Nanobody variants against an Asp23/Gls24 family envelope stress response protein

Target, from a Thermoleophilaceae bacterium: MPAKPPSRAAAIARLALDAACAFQGVLGGTSGRGARWKTPDRDGAVLGAIAVARADGRFDVELHLIARPVPLHPLGERIRDRIDRDARKAGVSELVGPIHIAFEDIEEKPRSSASAGRAS

Starting nanobody, numbered sequentially along the chain: QVQLQESGGGLVQAGGSLRLSCTTSGLTFSDYVLSWFRQAPGEEREFVGAISWSGGFTDYADSVKGRFTISRDNAKNTFYLQMNSLKTEDTAVYYCAARSKYIDPAGRYTEYWGQGTQVTVSS

Predicted structure:
């Protein structure tokens, strides 16, 4: 079997989703019904992010996110700015095309409780 | 089974420094957002900061920005909270947390918490 480097589409999708998910205002990515919002990868998929190659070699990026109840337009702008910075740091700015962000739902409260604890 | 364990809490004088560790087991870091929270008595739990899987981005609460730094060591399955210039208002139980990046169609996600470690800053 050939060596399986990450696809460029999956790498771009993962970079974008990782940047978005680090913001406190983002709960996570969602793939929707039937896992339709995804980018295939070698051993699975990047769920909640779609990266599609354009003819010019850039990737259109589409994020499908669940957000906390914060002002969404400023959050989206901060996410785009972070993705641009992370792409520059990784040397892949030329591969990132337009970034589209869909806030699919808003969760008032995280489902946080001490569901896993330490044994003393 | 996923477990998170904080350590490094204790008593420290104002202006001092302390480093908290969160050791994880059964967790693949690339699938989770890693974060620190804190809770003072009678207060709601407060976000302190988070780090991306790539390690290239951290997000911090305004109250700790410039004083606290989150980092991680993937080889040790551990992430850290370095706390400098500590103030008495930093006194709290500090929790590490890991939350899946994926939210299923029913709106559910996996979230893990440590038991907390006490940090007390004396004047």
């Amino acid at each position: 079997m050939p060596a399986k480097p990450p696809s460029r589409a999956a790498a771009i999708a993962r970079l974008a989703l990782d940047a978005a998910c680090a913001f406190q205002g983002v709960l996570g990515g969602t793939s929707g019904r039937g896992a339709r919002w995804k980018t295939p990868d070698r051993d699975g998929a990047v769920l909640g992010a779609i990266a599609v190659a354009r003819a010019d070699g850039r990737f259109d990026v589409e994020l499908h996110l669940i957000a906390r109840p914060v002002p969404l337009h400023p959050l989206g702008e901060r996410i785009r700015d972070r993705i641009d910075r992370d792409a520059r740091k990784a040397g892949v700015s030329e591969l990132v095309g337009p970034i589209h962000i869909a806030f699919e739902d808003i969760e008032e409260k995280p489902r946080s409780s001490a569901s896993a604890g330490r044994a003393s | 089974q996923v477990q998170l364990q904080e350590s490094g809490g204790g008593l420290v004088q104002a202006g001092g420094s302390l480093r908290l560790s969160c050791t994880t087991s059964g967790l693949t870091f690339s699938d989770y957002v890693l974060s620190w929270f804190r809770q003072a008595p009678g207060e709601e739990r407060e976000f302190v900061g988070a780090i991306s899987w790539s390690g290239g981005f951290t997000d911090y609460a305004d109250s700790v920005k410039g004083r606290f730094t989150i980092s991680r060591d993937n080889a040790k399955n551990t992430f850290y909270l370095q706390m400098n210039s500590l103030k008495t208002e930093d006194t709290a139980v500090y929790y590490c947390a890991a939350r899946s990046k994926y939210i299923d169609p029913a709106g559910r996600y996996t979230e893990y918490w440590g038991q907390g470690t006490q940090v007390t800053v004396s004047s």

All structures and changes in binding come from prediction, not measurement.

Round 1. K101L and I103V alter CDR3. Binder Lys101 forms a salt bridge with target Asp18 and touches Cys21, Ile103 rests on target Leu27, Gly28 and Ile66, and both make backbone hydrogen bonds with target Gly29. The pair is computed to be unfavorable. The variant has no reliable placement, so its contacts offer no explanation.

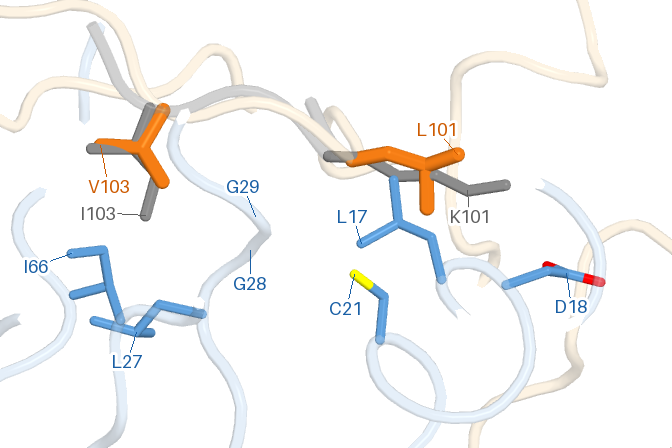
K101L and I103V near target Asp18, Cys21, Leu27 and Ile66, with old side chains gray, new ones orange and target residues blue. In every panel, a dashed line is a polar contact in that particular model; the text counts only contacts that most of the models share.

Round 2. F57K in CDR2 accompanies P105G and Y109F in CDR3. Binder Phe57 lies against target Ala22, Phe23 and Arg82, while Pro105 grazes target Gly32 and Tyr109 meets target Pro110. By the model, this variant is less likely to bind. Its position is uncertain, though a lysine near target Arg82 could be repelled.

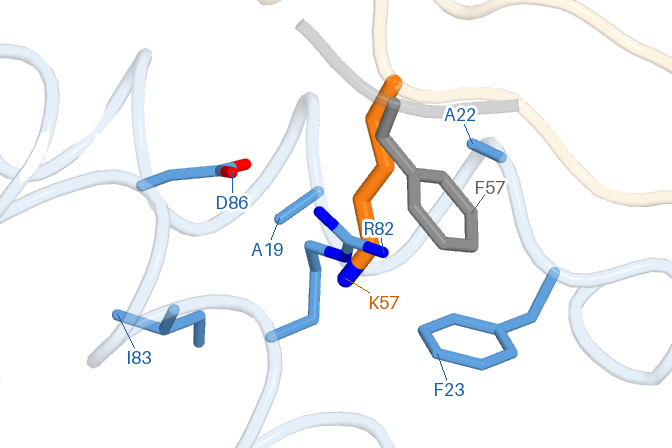
F57K, overlaid on the baseline pose, near target Ala22, Phe23 and Arg82.

Round 3. F57Y adds a hydroxyl to the same ring, and R99F replaces a CDR3 arginine that hydrogen-bonds to the backbone of target Val26 and Leu27, close to the like-charged Arg68. The combination is computed to be unfavorable. No dependable pose emerges, but a phenylalanine side chain cannot donate those bonds.

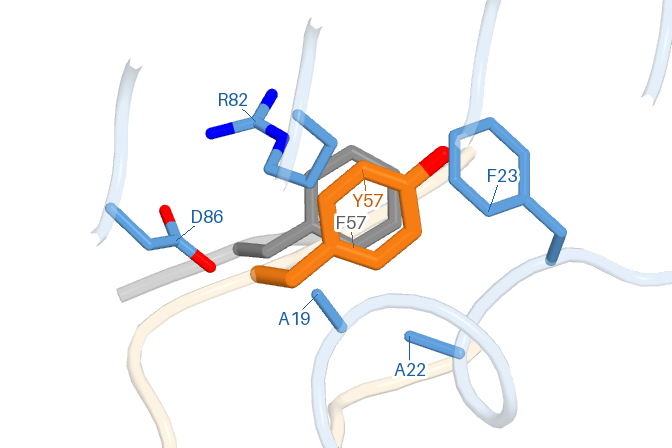
F57Y, overlaid on the baseline pose, near target Ala22, Phe23 and Arg82.

Round 4. G55F in CDR2 joins K101L and A106E in CDR3. Binder Gly55 and Ala106 have no stable contacts, whereas Lys101 pairs with target Asp18. The variant is more likely to bind, by the model, and becomes the baseline. Binder Phe55 covers target Arg14, Leu15 and Asp18, with a backbone hydrogen bond to Asp18. Binder Leu101 gives up the salt bridge but retains target Cys21 and Gly29, and Glu106 finds no steady partner. Binder Tyr109 gains backbone bonds to target Arg111 and Ser113. Burying more of the target helix may help, although no swap is isolated.

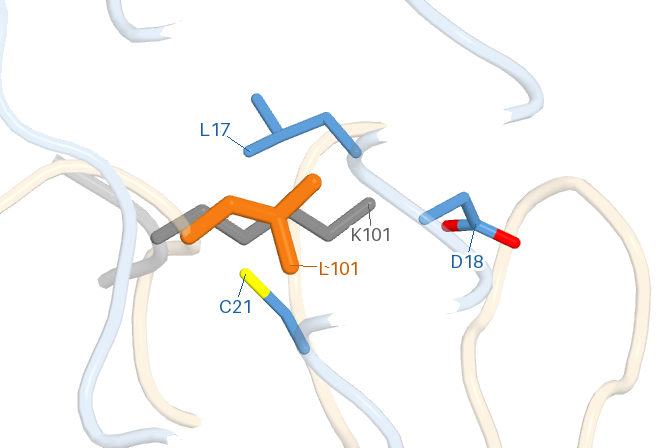
K101L beside target Leu17, Asp18 and Cys21.

Round 5. The swaps are D59V in CDR2 and L101V. Binder Asp59 touches target Phe23 and hydrogen-bonds to the Gln24 backbone, and Leu101 sits on target Cys21. Together they are computed to be strongly unfavorable. The variant cannot be placed with confidence; losing a polar side chain at 59 or shortening the one at 101 might be responsible.

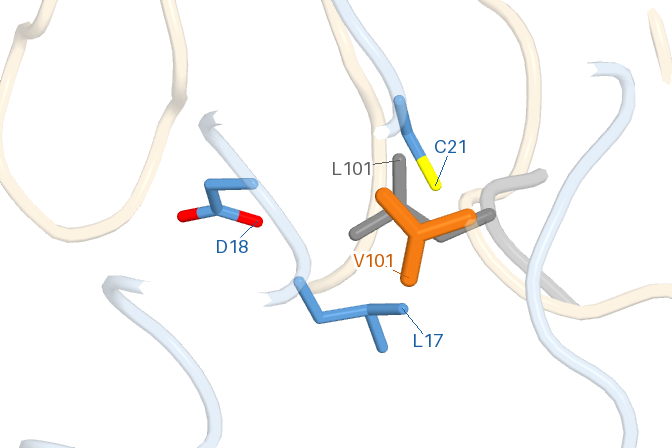
L101V beside target Leu17, Asp18 and Cys21.

Round 6. S52T modifies a CDR2 serine touching target Asp18, and I103V trims the side chain on target Leu27, Gly28 and Ile66. This pair is computed to be favorable and is carried forward. Binder Thr52 also reaches target Ala22, plausibly through its extra methyl, and Val103 preserves the isoleucine's contacts, although Tyr109 loses its new backbone bonds. The baseline now includes both swaps from round 1, suggesting that their effect depends on the surrounding sequence.

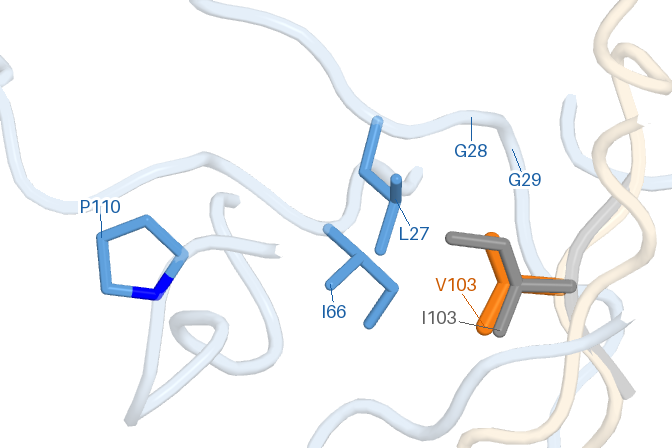
I103V beside target Leu27, Gly28, Gly29 and Ile66.

Round 7. S100A and Y102L fall in CDR3, where Ser100 brushes target Leu27 and Tyr102 touches target Leu47 and hydrogen-bonds to Ser31. The swaps are computed to be about neutral, and the baseline stands. Binder Leu102 meets target Gly29 and Leu47, while Ala100 remains peripheral. The tyrosine's hydrogen bond appears dispensable, though shifts in CDR1 and CDR2 contacts may mask a cost.

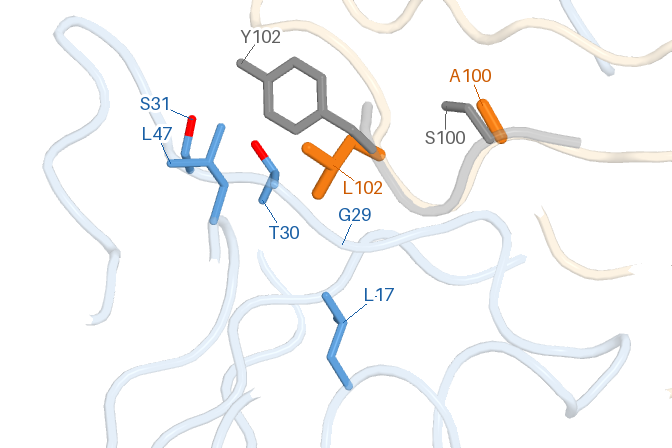
Y102L and S100A near target Gly29, Ser31 and Leu47.

Round 8. S30R changes a CDR1 residue at the edge of target Arg14, and D59Y replaces an aspartate now salt-bridged to target Arg82. By the model, the result is more likely to bind, and it becomes the baseline. Binder Tyr59 lies across target Ala22, Arg82 and Asp86 and hydrogen-bonds to Asp86, while Arg30 makes little contact. Binder Phe55 trades target Arg14 for Ala90, and framework Phe37 reaches target Gln24. A ring bridging helical surfaces with a polar tip is a plausible contributor, though it is not tested alone.

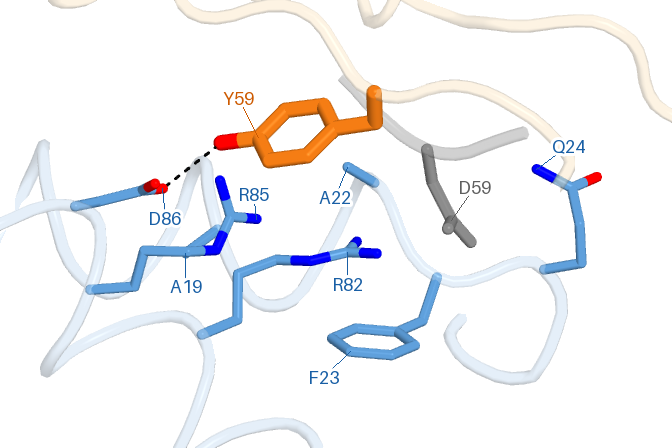
D59Y among target Ala22, Arg82 and Asp86.

Round 9. Y59S and L101S shrink the side chains lying on target Ala22, Arg82 and Asp86 and on target Cys21, respectively. The computed effect is highly unfavorable. Binder Ser59 bonds only to the backbone of target Ala22, while Ser101 keeps the leucine's partners. Serines bury little surface, which probably costs packing at one or both sites.

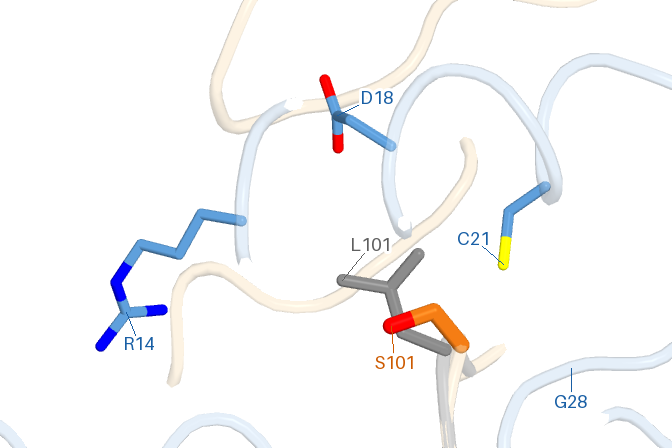
L101S near target Asp18 and Cys21.

Round 10. Y59W enlarges the ring that bonds to target Asp86, and L101V shortens the residue on target Cys21. This design is far less likely to bind, by the model. The pose shifts: binder Trp59 holds target Ala22 but not Arg82 or Asp86, Val101 adds target Leu17, and framework Phe37 and Phe47 leave target Gln24. New salt bridges from CDR1 apparently do not compensate for the displaced packing.

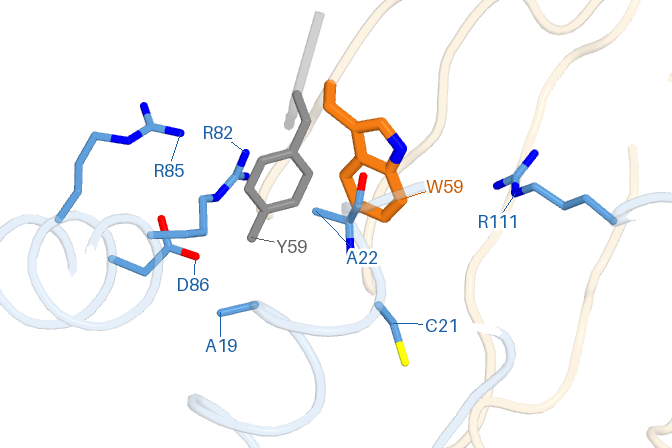
Y59W near target Ala22, Arg82 and Asp86.

Round 11. R30Y, Y59H and V103G span all three CDRs. Binder Arg30 skims target Arg14, Tyr59 bonds to target Asp86, and Val103 covers target Leu27, Gly28 and Ile66. The set is computed to be very unfavorable. Binder Tyr30 gains hydrogen bonds to target Arg14, and His59 bonds to target Arg82 but misses Asp86. Binder Gly103 loses the valine's packing and its backbone bonds to target Gly29 and Thr30, perhaps because glycine leaves a gap and loosens the loop.

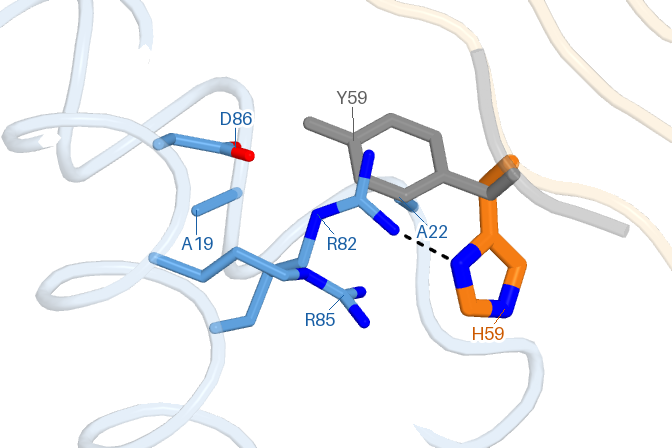
Y59H near target Ala22, Arg82 and Asp86.

Round 12. F57L and Y109L remove two rings. Binder Phe57 now rests on target Asp86, Lys89 and Ala90, and Tyr109 on target Leu27 and Pro110. By the model, the variant is much less likely to bind. Binder Leu57 loses target Ala90 and Leu109 loses target Leu27, suggesting that leucine is too small at one or both positions.

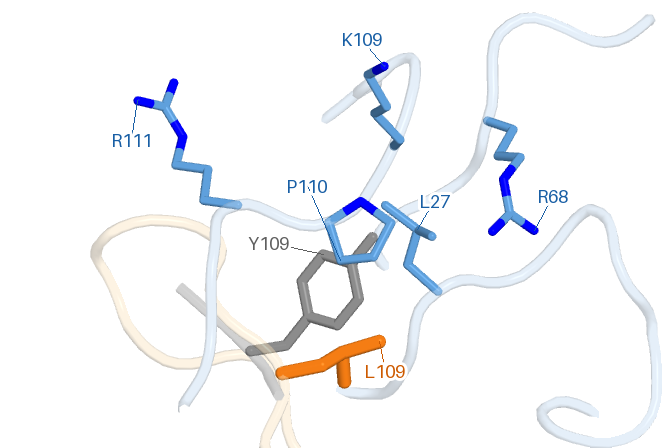
Y109L near target Leu27 and Pro110.

Round 13. F57Y, R99K and L101F are combined. Binder Phe57 contacts target Ala90, Arg99 now bonds to the backbone of target Cys21, Val26 and Leu27, and Leu101 touches target Cys21. These swaps are computed to be strongly unfavorable. Binder Tyr57 bonds to the target Ala90 backbone and Phe101 adds target Asp18, but Lys99 bonds only to target Leu27. Lysine may preserve the charge without matching the spread of donors on arginine.

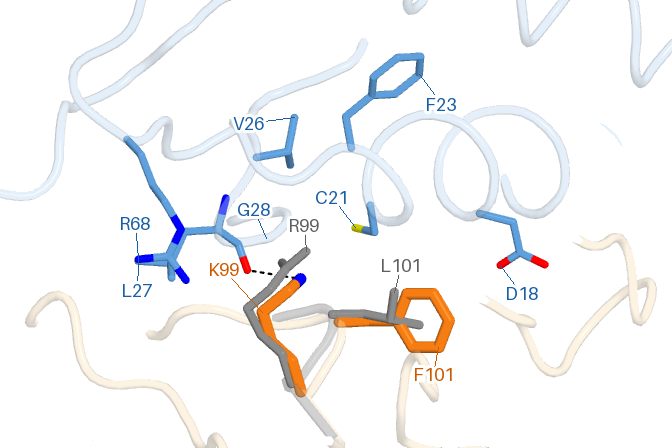
L101F and R99K near target Asp18, Cys21, Val26 and Leu27.

Round 14. Y59R replaces the tyrosine bonded to target Asp86, and Y112H replaces a CDR3 tyrosine on target Ala114. The model makes this variant far less likely to bind. Binder Arg59 meets target Ala22 and Phe23 instead of pairing with Asp86, and it approaches target Arg78, while His112 only grazes target Ala114. Lost packing and charge repulsion could both contribute.

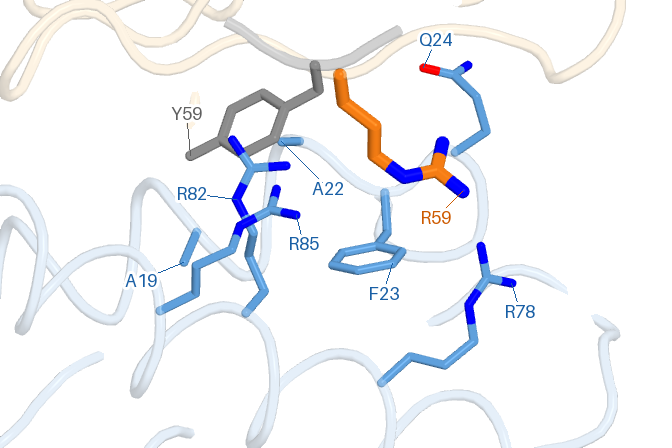
Y59R near target Ala22, Phe23, Arg78 and Arg82.

Round 15. P105N and Y112W alter CDR3 residues that lightly touch target Gly32 and rest on target Ala114, respectively. The variant is about as likely to bind as the baseline, by the model, and is not retained. Binder Asn105 hydrogen-bonds to the target Gly32 backbone, whereas Trp112 has no stable contact. Either these loop contacts matter little or the changes cancel.

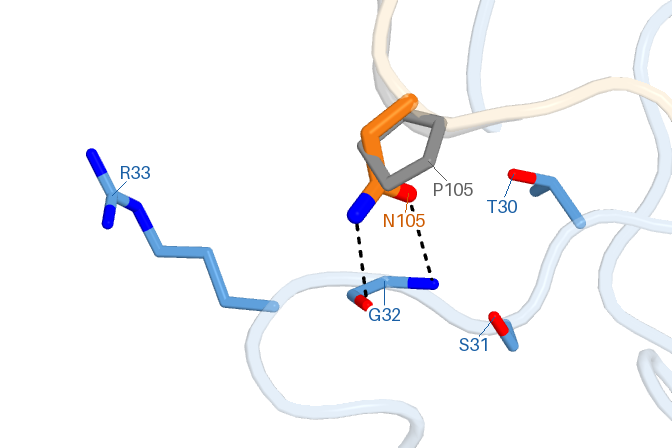
P105N beside target Ser31, Gly32 and Arg33.

Round 16. R99L, L101Q and T110S all lie in CDR3. Binder Arg99 grips the target backbone, Leu101 touches target Cys21, and Thr110 has no steady partner. The trio is computed to be unfavorable. Binder Gln101 adds hydrogen bonds to target Arg14 and Asp18, and Ser110 brushes target Ser113, but Leu99 disengages. Loss of the arginine's bonds is a likely cause, consistent with rounds 3 and 13.

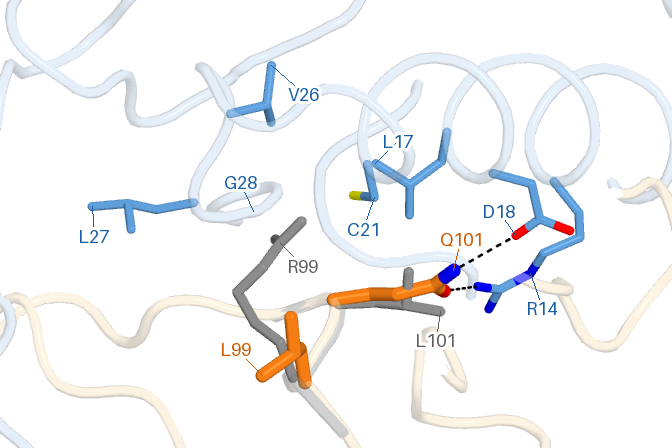
L101Q and R99L near target Arg14, Asp18, Cys21, Val26 and Leu27.

The best design is that of round 8, carrying S30R, S52T, G55F, D59Y, K101L, I103V and A106E. By the model, it is far more likely to bind than the starting nanobody, although its interface is predicted with only moderate confidence.

Final nanobody: QVQLQESGGGLVQAGGSLRLSCTTSGLTFRDYVLSWFRQAPGEEREFVGAITWSFGFTYYADSVKGRFTISRDNAKNTFYLQMNSLKTEDTAVYYCAARSLYVDPEGRYTEYWGQGTQVTVSS

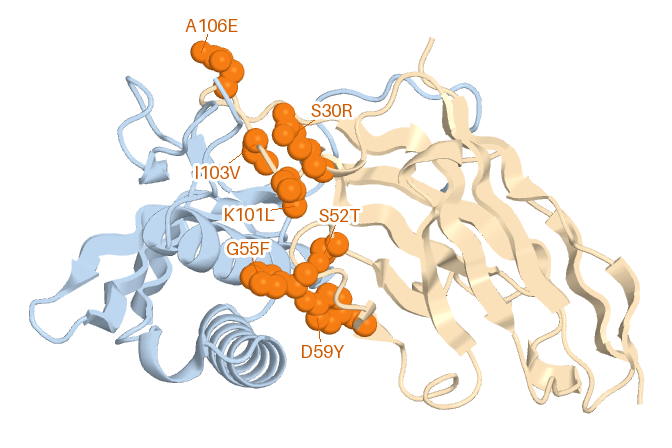
The final complex, with the target pale blue, the binder pale orange and side chains that differ from the start shown as orange spheres.

The predictions favor aromatic CDR2 side chains on the target's helices: Phe55 on target Leu15 and Ala90, Phe57 on target Asp86, Lys89 and Ala90, and Tyr59 bridging target Ala22 and Arg82 while bonding to Asp86. In CDR3 they favor Arg99 as a donor to the target backbone, medium-sized aliphatic residues at 101 and 103 that pack while their backbones pair with target Gly29, and a ring at 109 over target Leu27 and Pro110. Binder positions 100, 102, 105 and 112 appear more tolerant. Because swaps are always grouped, these preferences are inferences. The predictions argue against replacing binder Arg99 or Tyr59, stripping the side chain from 103, or trading broad packing for scattered polar contacts.